# Interface mutations in a minibinder against an NtrC family response regulator

The site on this target, a DNA-binding NtrC family response regulator from Hyphomicrobiales, posed a mixed chemical problem. It centred on a largely nonpolar helix face, interrupted and bordered by charged side chains, so a binder had to cover hydrophobic surface while accommodating nearby charge. All structures and effects on binding described here were computed, not measured.

Target sequence: MAPFRVLILEDDAILALDLATIVCCWTDADVTSCRSVAQARRALSGGFDFALLDVDVQDGKSYEFARSLKDRSLPFAFVSGSDADDAPDELRDAAFISKPYDQRAIERLVAANAGARRHP

Starting binder sequence: GPSLAELQKEILDDAKREQPNDPKVRRMIDRFKTDLVQILEDIEDGDDDEKDEVLDRIILFFRKVGQRTGNPVFDRIADRVQAIKDARNQ

Structure prediction before any mutation:
């Protein structure tokens, strides 16, 4: 069975470790952590099933990167301290978890997306 | 007391020594190896308040992982980080 592959875009290394750990505890996931939009764009060629995105990272906002995920039909959610209402209209339907995040909210989000992948 | 570089080496060596059979725990330890080193290097030149905050976040992180996994190695790591934080503040 192919592993559930998750991309995490977060430039705070402790938060990135925390998010990766929550994801690993819910699924047998293969997690790739990126600290910049540029790094995340390069990582996309590896193939992913889900992504967790901070909005503000060291090289800018992730909205354009999120659009590219949407164009690829790759599900994602924002995990950020930014205001959800600041998102462009076409990204308003994306799940948004505010920082500081509740660990259980991340768990529920991951479980929902891992379960959806398993449905034919 | 020991430098942050020596602390990170001790923490990583303890994690490697455990060599847990649980594949999830092994993946977590592999992930910690590089990122923890980088976190501790990033704060080496910070002031005492910045170092204390980062050490507290690291302690909390390992406590949470220990709770979620049920593996005692993570609480042991948290205890060692706490001891080093305490030694630095004397």
């Amino acid at each position: 069975m192919a592993p559930f592959r998750v991309l995490i875009l977060e430039d705070d290394a402790i938060l990135a470790l925390d998010l990766a750990t929550i994801v690993c505890c819910w699924t047998d996931a293969d997690v790739t952590s990126c600290r910049s939009v540029a790094q995340a764009r390069r990582a996309l060629s590896g193939g992913f099933d889900f992504a967790l995105l901070d909005v503000d990272v060291q090289d800018g906002k992730s909205y354009e990167f999120a659009r590219s995920l949407k164009d690829r039909s790759l599900p994602f959610a924002f995990v950020s301290g930014s205001d959800a209402d600041d998102a462009p209209d076409e990204l308003r339907d994306a799940a948004f978890i505010s920082k500081p995040y509740d660990q259980r909210a991340i768990e529920r989000l991951v479980a929902a997306n891992a379960g959806a992948r398993r449905h034919p | 007391g020991p430098s942050l570089a020596e602390l990170q080496k001790e923490i990583l060596d303890d994690a490697k020594r455990e060599q847990p059979n649980d594949p999830k725990v092994r993946r977590m330890i592999d992930r910690f190896k590089t990122d923890l080193v980088q976190i501790l290097e990033d704060i080496e030149d910070g002031d005492d308040d910045e170092k204390d905050e980062v050490l507290d976040r690291i302690i909390l992180f390992f406590r949470k992982v220990g709770q979620r996994t049920g593996n005692p190695v993570f609480d042991r790591i948290a205890d060692r980080v706490q001891a080093i934080k305490d030694a630095r503040n004397q």

The 90-residue minibinder presented its second and third helices to the target helix running from A13 to W26. Around that helix lay the target's loop residues D12, D28 and R35, with Q103 and E107 on another helix. Each candidate was made from, and compared with, the best design so far, called the template.

## 1. D35M

D35M was predicted to be advantageous. In the binder's second helix, D35 had rested against the target's L17, placing a carboxylate beside a hydrocarbon side chain. Methionine kept that contact and extended to A13, while binder Q38 gained contact with target R35. A flexible, nonpolar residue probably suited this patch better than a charge that is costly to strip of water. The candidate became the template.

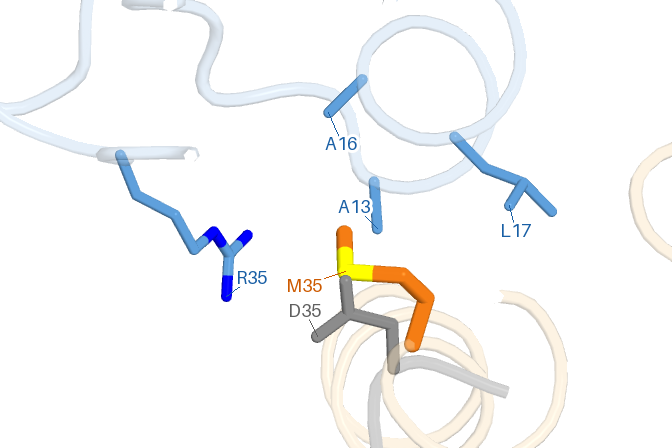
D35M near target A13, A16, L17 and R35, with the old side chain in gray, the new one in orange and target residues in blue. Only one of the repeated predictions is pictured each time, with dashes for its possible hydrogen bonds; the text goes by what most predictions agree on, which may be fewer bonds.

## 2. F61K

Computed binding went down sharply with F61K. The phenylalanine, in the third helix, had covered target L17, D18 and T21 at the centre of the site. With lysine, the binder could not be placed reliably. Although lysine might in principle pair with D18, the result suggested that broad nonpolar coverage mattered more here.

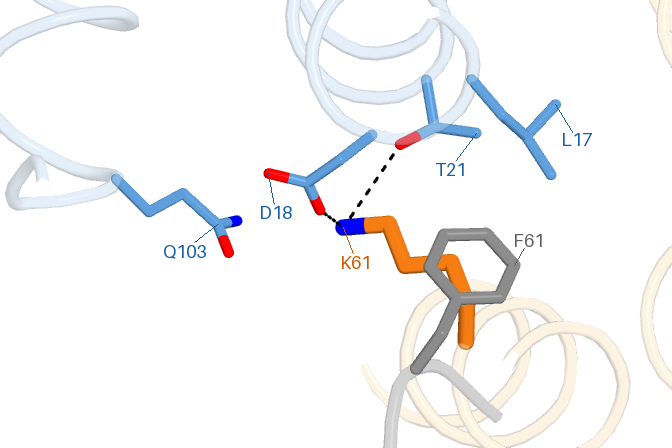
F61K with target L17, D18, T21 and Q103.

## 3. F32M + R57M

Together, F32M + R57M were predicted to be severely damaging. F32, in the second helix, had lain against target L17, while R57, in the third, had formed a salt bridge with D12 and contacted I14. No dependable binding mode emerged for the candidate. It had lost both an aromatic ring and a positive charge, and their effects could not be separated.

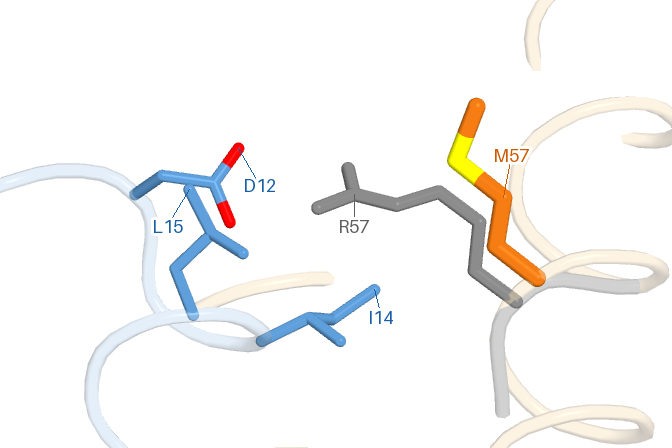
R57M laid onto the earlier design's pose, beside target D12, I14 and L15.

## 4. R57T

R57T alone was predicted to be highly deleterious, and the model no longer settled on a convincing complex. Arginine had offered both a charged tip for target D12 and a long aliphatic stem for I14. Threonine, short and neutral, probably could replace neither.

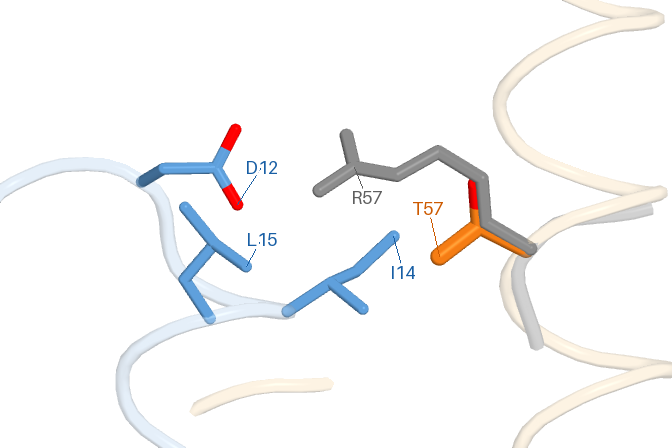
R57T superimposed on the earlier design's pose, with target D12, I14 and L15.

## 5. K64Y

For K64Y, computed binding fell steeply. K64, in the third helix, had formed a salt bridge with target D18, the acid in the middle of the helix face. The tyrosine variant had no trustworthy placement on the target. Loss of the charge partner for D18 was a plausible cause, although the ring's bulk could also have contributed.

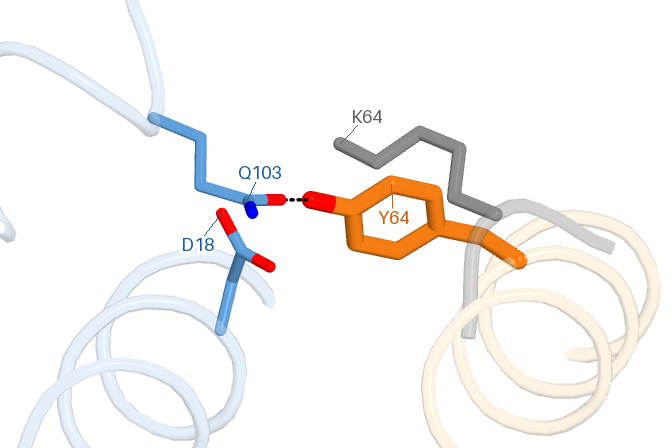
K64Y with target D18 and Q103.

## 6. R57V

R57V was predicted to be very harmful, leaving the binder's position uncertain. Valine might have suited target I14 chemically, but it lacked arginine's reach and could not form the salt bridge with D12. Hydrophobic character alone appeared insufficient at this position.

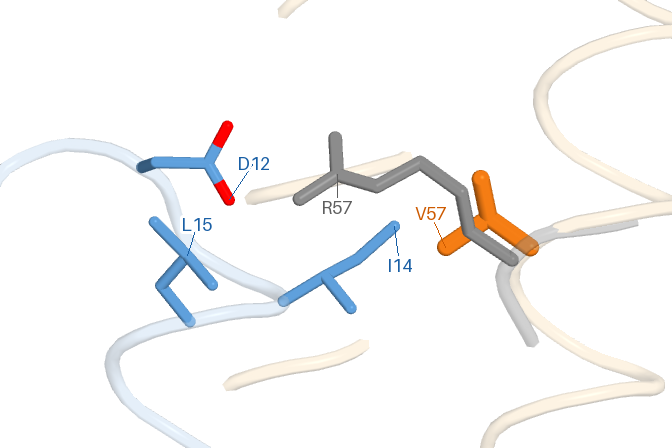
R57V overlaid on the earlier design's pose, near target D12, I14 and L15.

## 7. M28I + R68M

The pair M28I + R68M was predicted to be strongly beneficial. In the second helix, M28 had touched target T21, C25 and W26, whereas isoleucine contacted only T21. In the third helix, R68 had lain against W26 and formed a salt bridge with E107, but had also sat near the like charge of target R104. M68 instead nestled against I22, C25 and Q103. Binder R27 also gained a hydrogen bond to the backbone of target A29.

Relief of repulsion and a better nonpolar fit may have outweighed the lost salt bridge, but neither mutation was tested alone. Both entered the template.

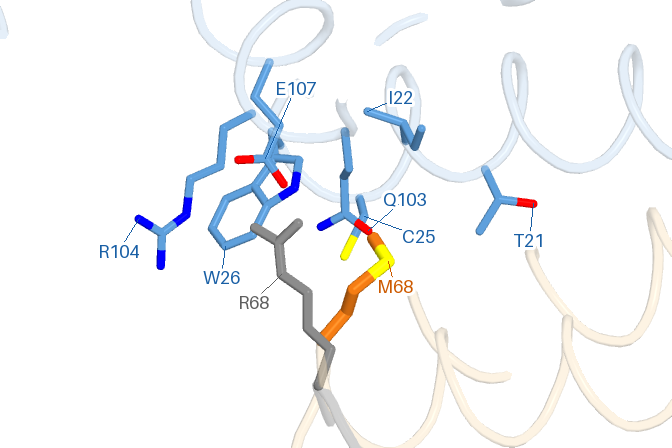
R68M among target T21, I22, C25, W26, Q103, R104 and E107.

## 8. K24D + V65F

Computed binding dropped substantially with K24D + V65F. K24, in the second helix, had only grazed target C25, and aspartate made no lasting contact. In the third helix, phenylalanine kept V65's contact with T21 and added C25. Binder I28 also reached C25, while R27 lost its hydrogen bond to target A29. The ring may have crowded the interface, or the new acid may have been unfavorable near target D28. The added contacts evidently did not ensure a better fit.

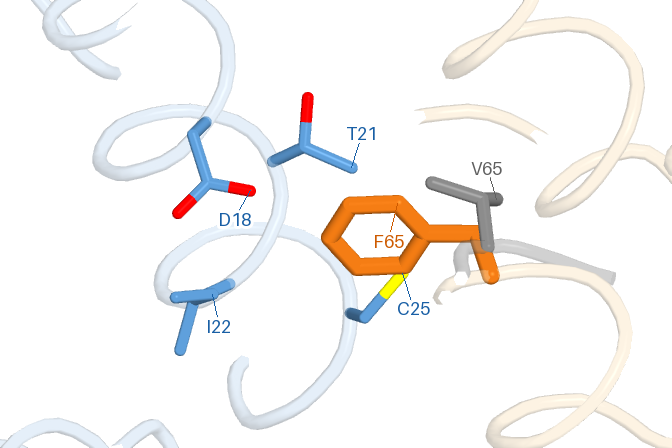
V65F with target D18, T21, I22 and C25.

## 9. R57H

R57H was predicted to be markedly damaging. Histidine preserved the contact with target I14 but not the salt bridge with D12. Elsewhere, binder I28 gained contact with C25 and R27 lost its hydrogen bond to A29. Because the I14 contact survived, this candidate pointed to the charge pair as arginine's key contribution, consistent with the threonine and valine results.

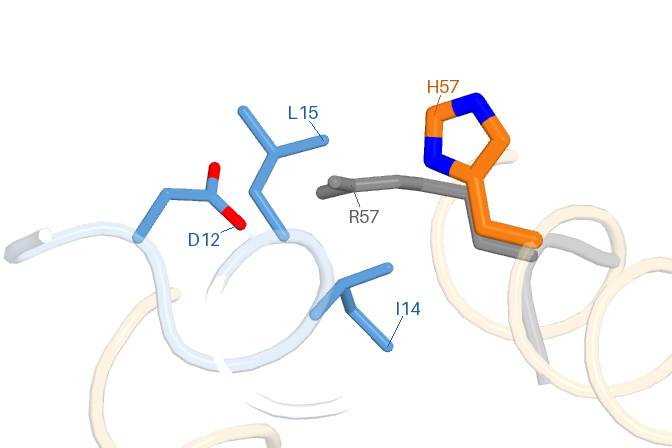
R57H beside target D12, I14 and L15.

## 10. R31K + Q38R

R31K + Q38R, both in the second helix, were predicted to be harmful. R31 had lain across target L17 and A20, whereas lysine only brushed these residues, C24 and V31. Q38 had contacted A13 and R35 and hydrogen-bonded to the latter. R38 still touched both and formed hydrogen bonds to the backbone of E10 and D11, but it brought positive charge close to target R35. Binder R27's bond to A29 was also lost. Looser packing, repulsion or both could have explained the decline.

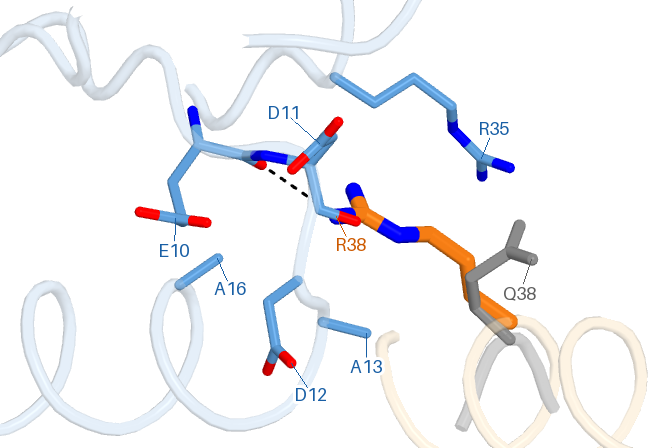
Q38R with target E10, D11, D12, A13, A16 and R35.

## 11. G66A

G66A was predicted to be neutral. Neither glycine nor alanine at this third-helix position made a persistent contact with the target. Alanine generally favors helices more than glycine does, but no advantage was apparent, and the template kept G66.

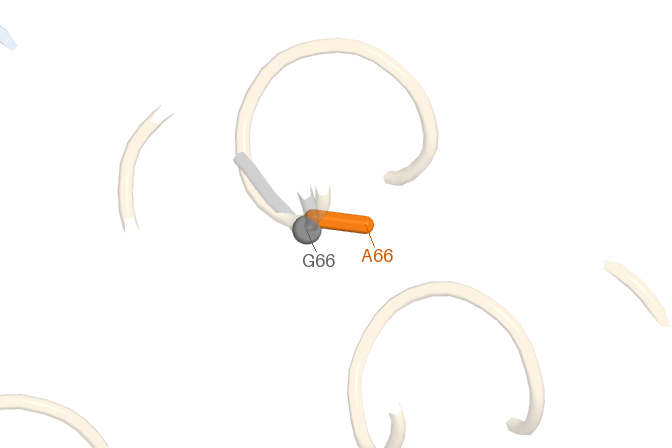
G66A, with no target residue close enough to be drawn.

## 12. K64Y

Applied to the template that now carried I28 and M68, K64Y was again predicted to be severely deleterious. Here lysine had contacted target Q103 as well as pairing with D18, and tyrosine once more left the complex without a reliable arrangement. The improved background did not appear to make K64 dispensable.

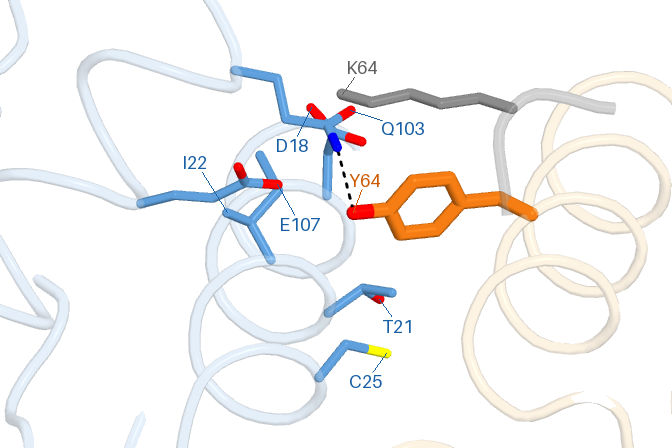
K64Y with target D18, T21, I22, C25, Q103 and E107.

## 13. V65T

Computed binding went up with V65T. Valine had sat against target T21, while the similarly sized threonine touched it only lightly. Binder M35 gained contact with A16. A hydroxyl may have been compatible with the partly polar T21, but no new hydrogen bond was seen, and the contacts did not clearly explain the gain. T65 was carried into the template.

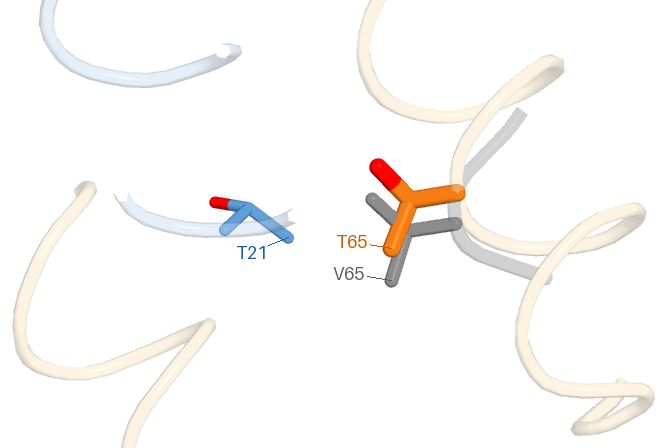
V65T next to target T21.

## 14. F32H

F32H was predicted to be strongly damaging. Histidine retained phenylalanine's contact with target L17 and added a hydrogen bond to T21. However, binder R31 lost contact with L17 and A20, and M35 with A13. The smaller, more polar ring probably supported the surrounding nonpolar packing less well, at a cost that the hydrogen bond did not repay.

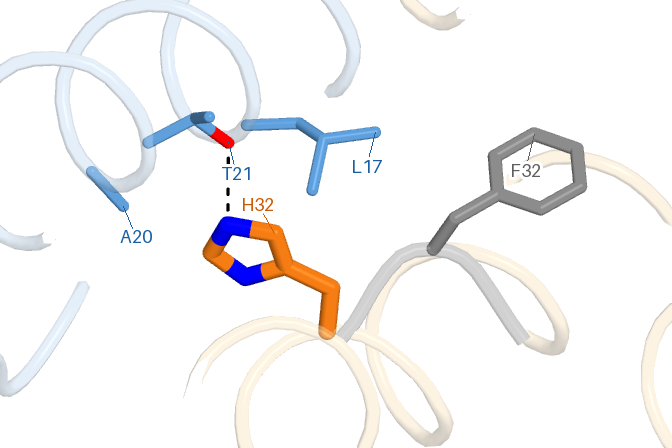
F32H with target L17, A20 and T21.

## 15. V54T

V54T was predicted to be tolerated, with essentially no change. Both valine and threonine at this third-helix position only skimmed target I14, although binder M35 lost its contact with A16. The position seemed too peripheral for an added hydroxyl to matter much. The template retained V54.

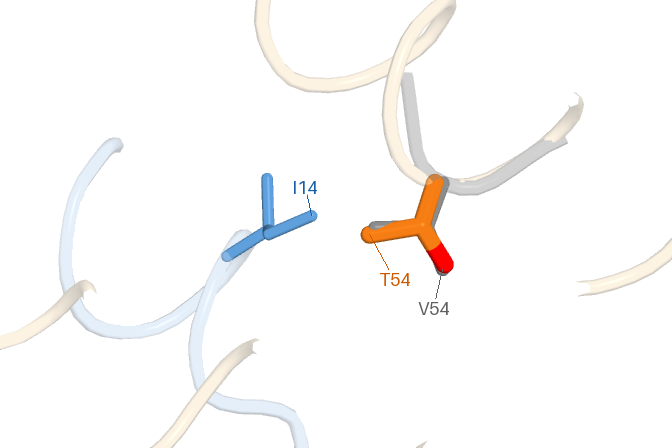
V54T near target I14.

## 16. F32H + D49A

With F32H + D49A, computed binding went down greatly. Position 49, in the third helix, did not consistently engage the target with either side chain. H32 still touched target L17, this time without bonding to T21. Binder R31 gained a hydrogen bond to the backbone of V31 but lost contact with L17, and both M35 and Q38 lost A13. Since F32H alone had caused a similar decline, it was the likely cause, and D49A offered no evident rescue.

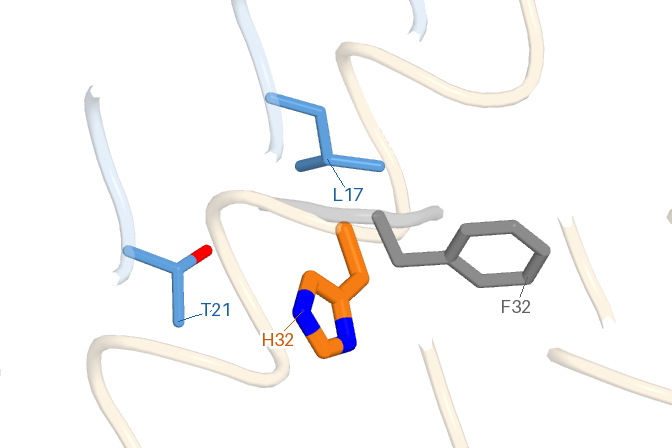
F32H beside target L17 and T21.

## The final design and what the target favors

The best design was candidate 13, carrying M28I + D35M + V65T + R68M. Its interface was modelled with confidence, and its predicted binding was far better than that of the starting binder.

Final binder sequence: GPSLAELQKEILDDAKREQPNDPKVRRIIDRFKTMLVQILEDIEDGDDDEKDEVLDRIILFFRKTGQMTGNPVFDRIADRVQAIKDARNQ

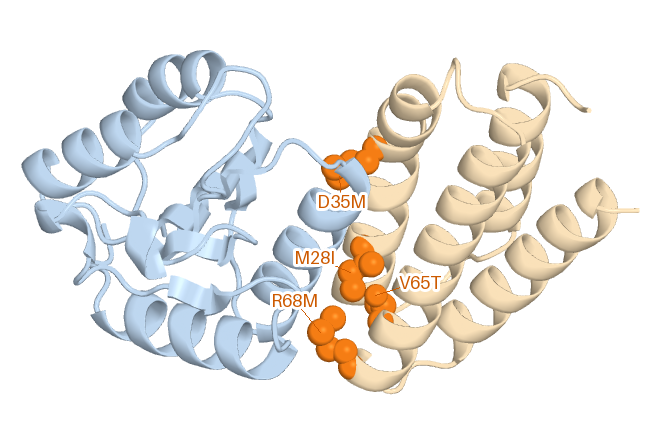
The final complex, with the target in pale blue, the binder in pale orange and side chains that differ from the start as orange spheres.

The predictions favored a nonpolar centre around target L17, supplied by phenylalanines at binder positions 32 and 61 and methionine at 35. Binder I39 extended this surface over A13 and I14, and R31 covered L17 and A20. Toward the other end of the target helix, I28 and M68 were favored as a pair, and a small threonine suited position 65.

Alongside this surface, the predictions favored long, positive side chains facing the target's acids: arginine at binder position 57 for D12, and lysine at 64 for D18. The final model also paired binder R27 with target D28, and binder D42 and Q38 with target R35, although these interactions were not tested individually.

The changes to avoid, on the computed evidence, were removing the positive charge at 57 or 64 and putting polar or charged residues at 32 or 61. Bulk at 65, an acid at 24, lysine at 31 and arginine at 38 were also suspect, but were tested only in pairs. Extra contacts or hydrogen bonds did not by themselves improve predicted binding, which appeared to depend on keeping the nonpolar centre and the salt bridges to D12 and D18 intact.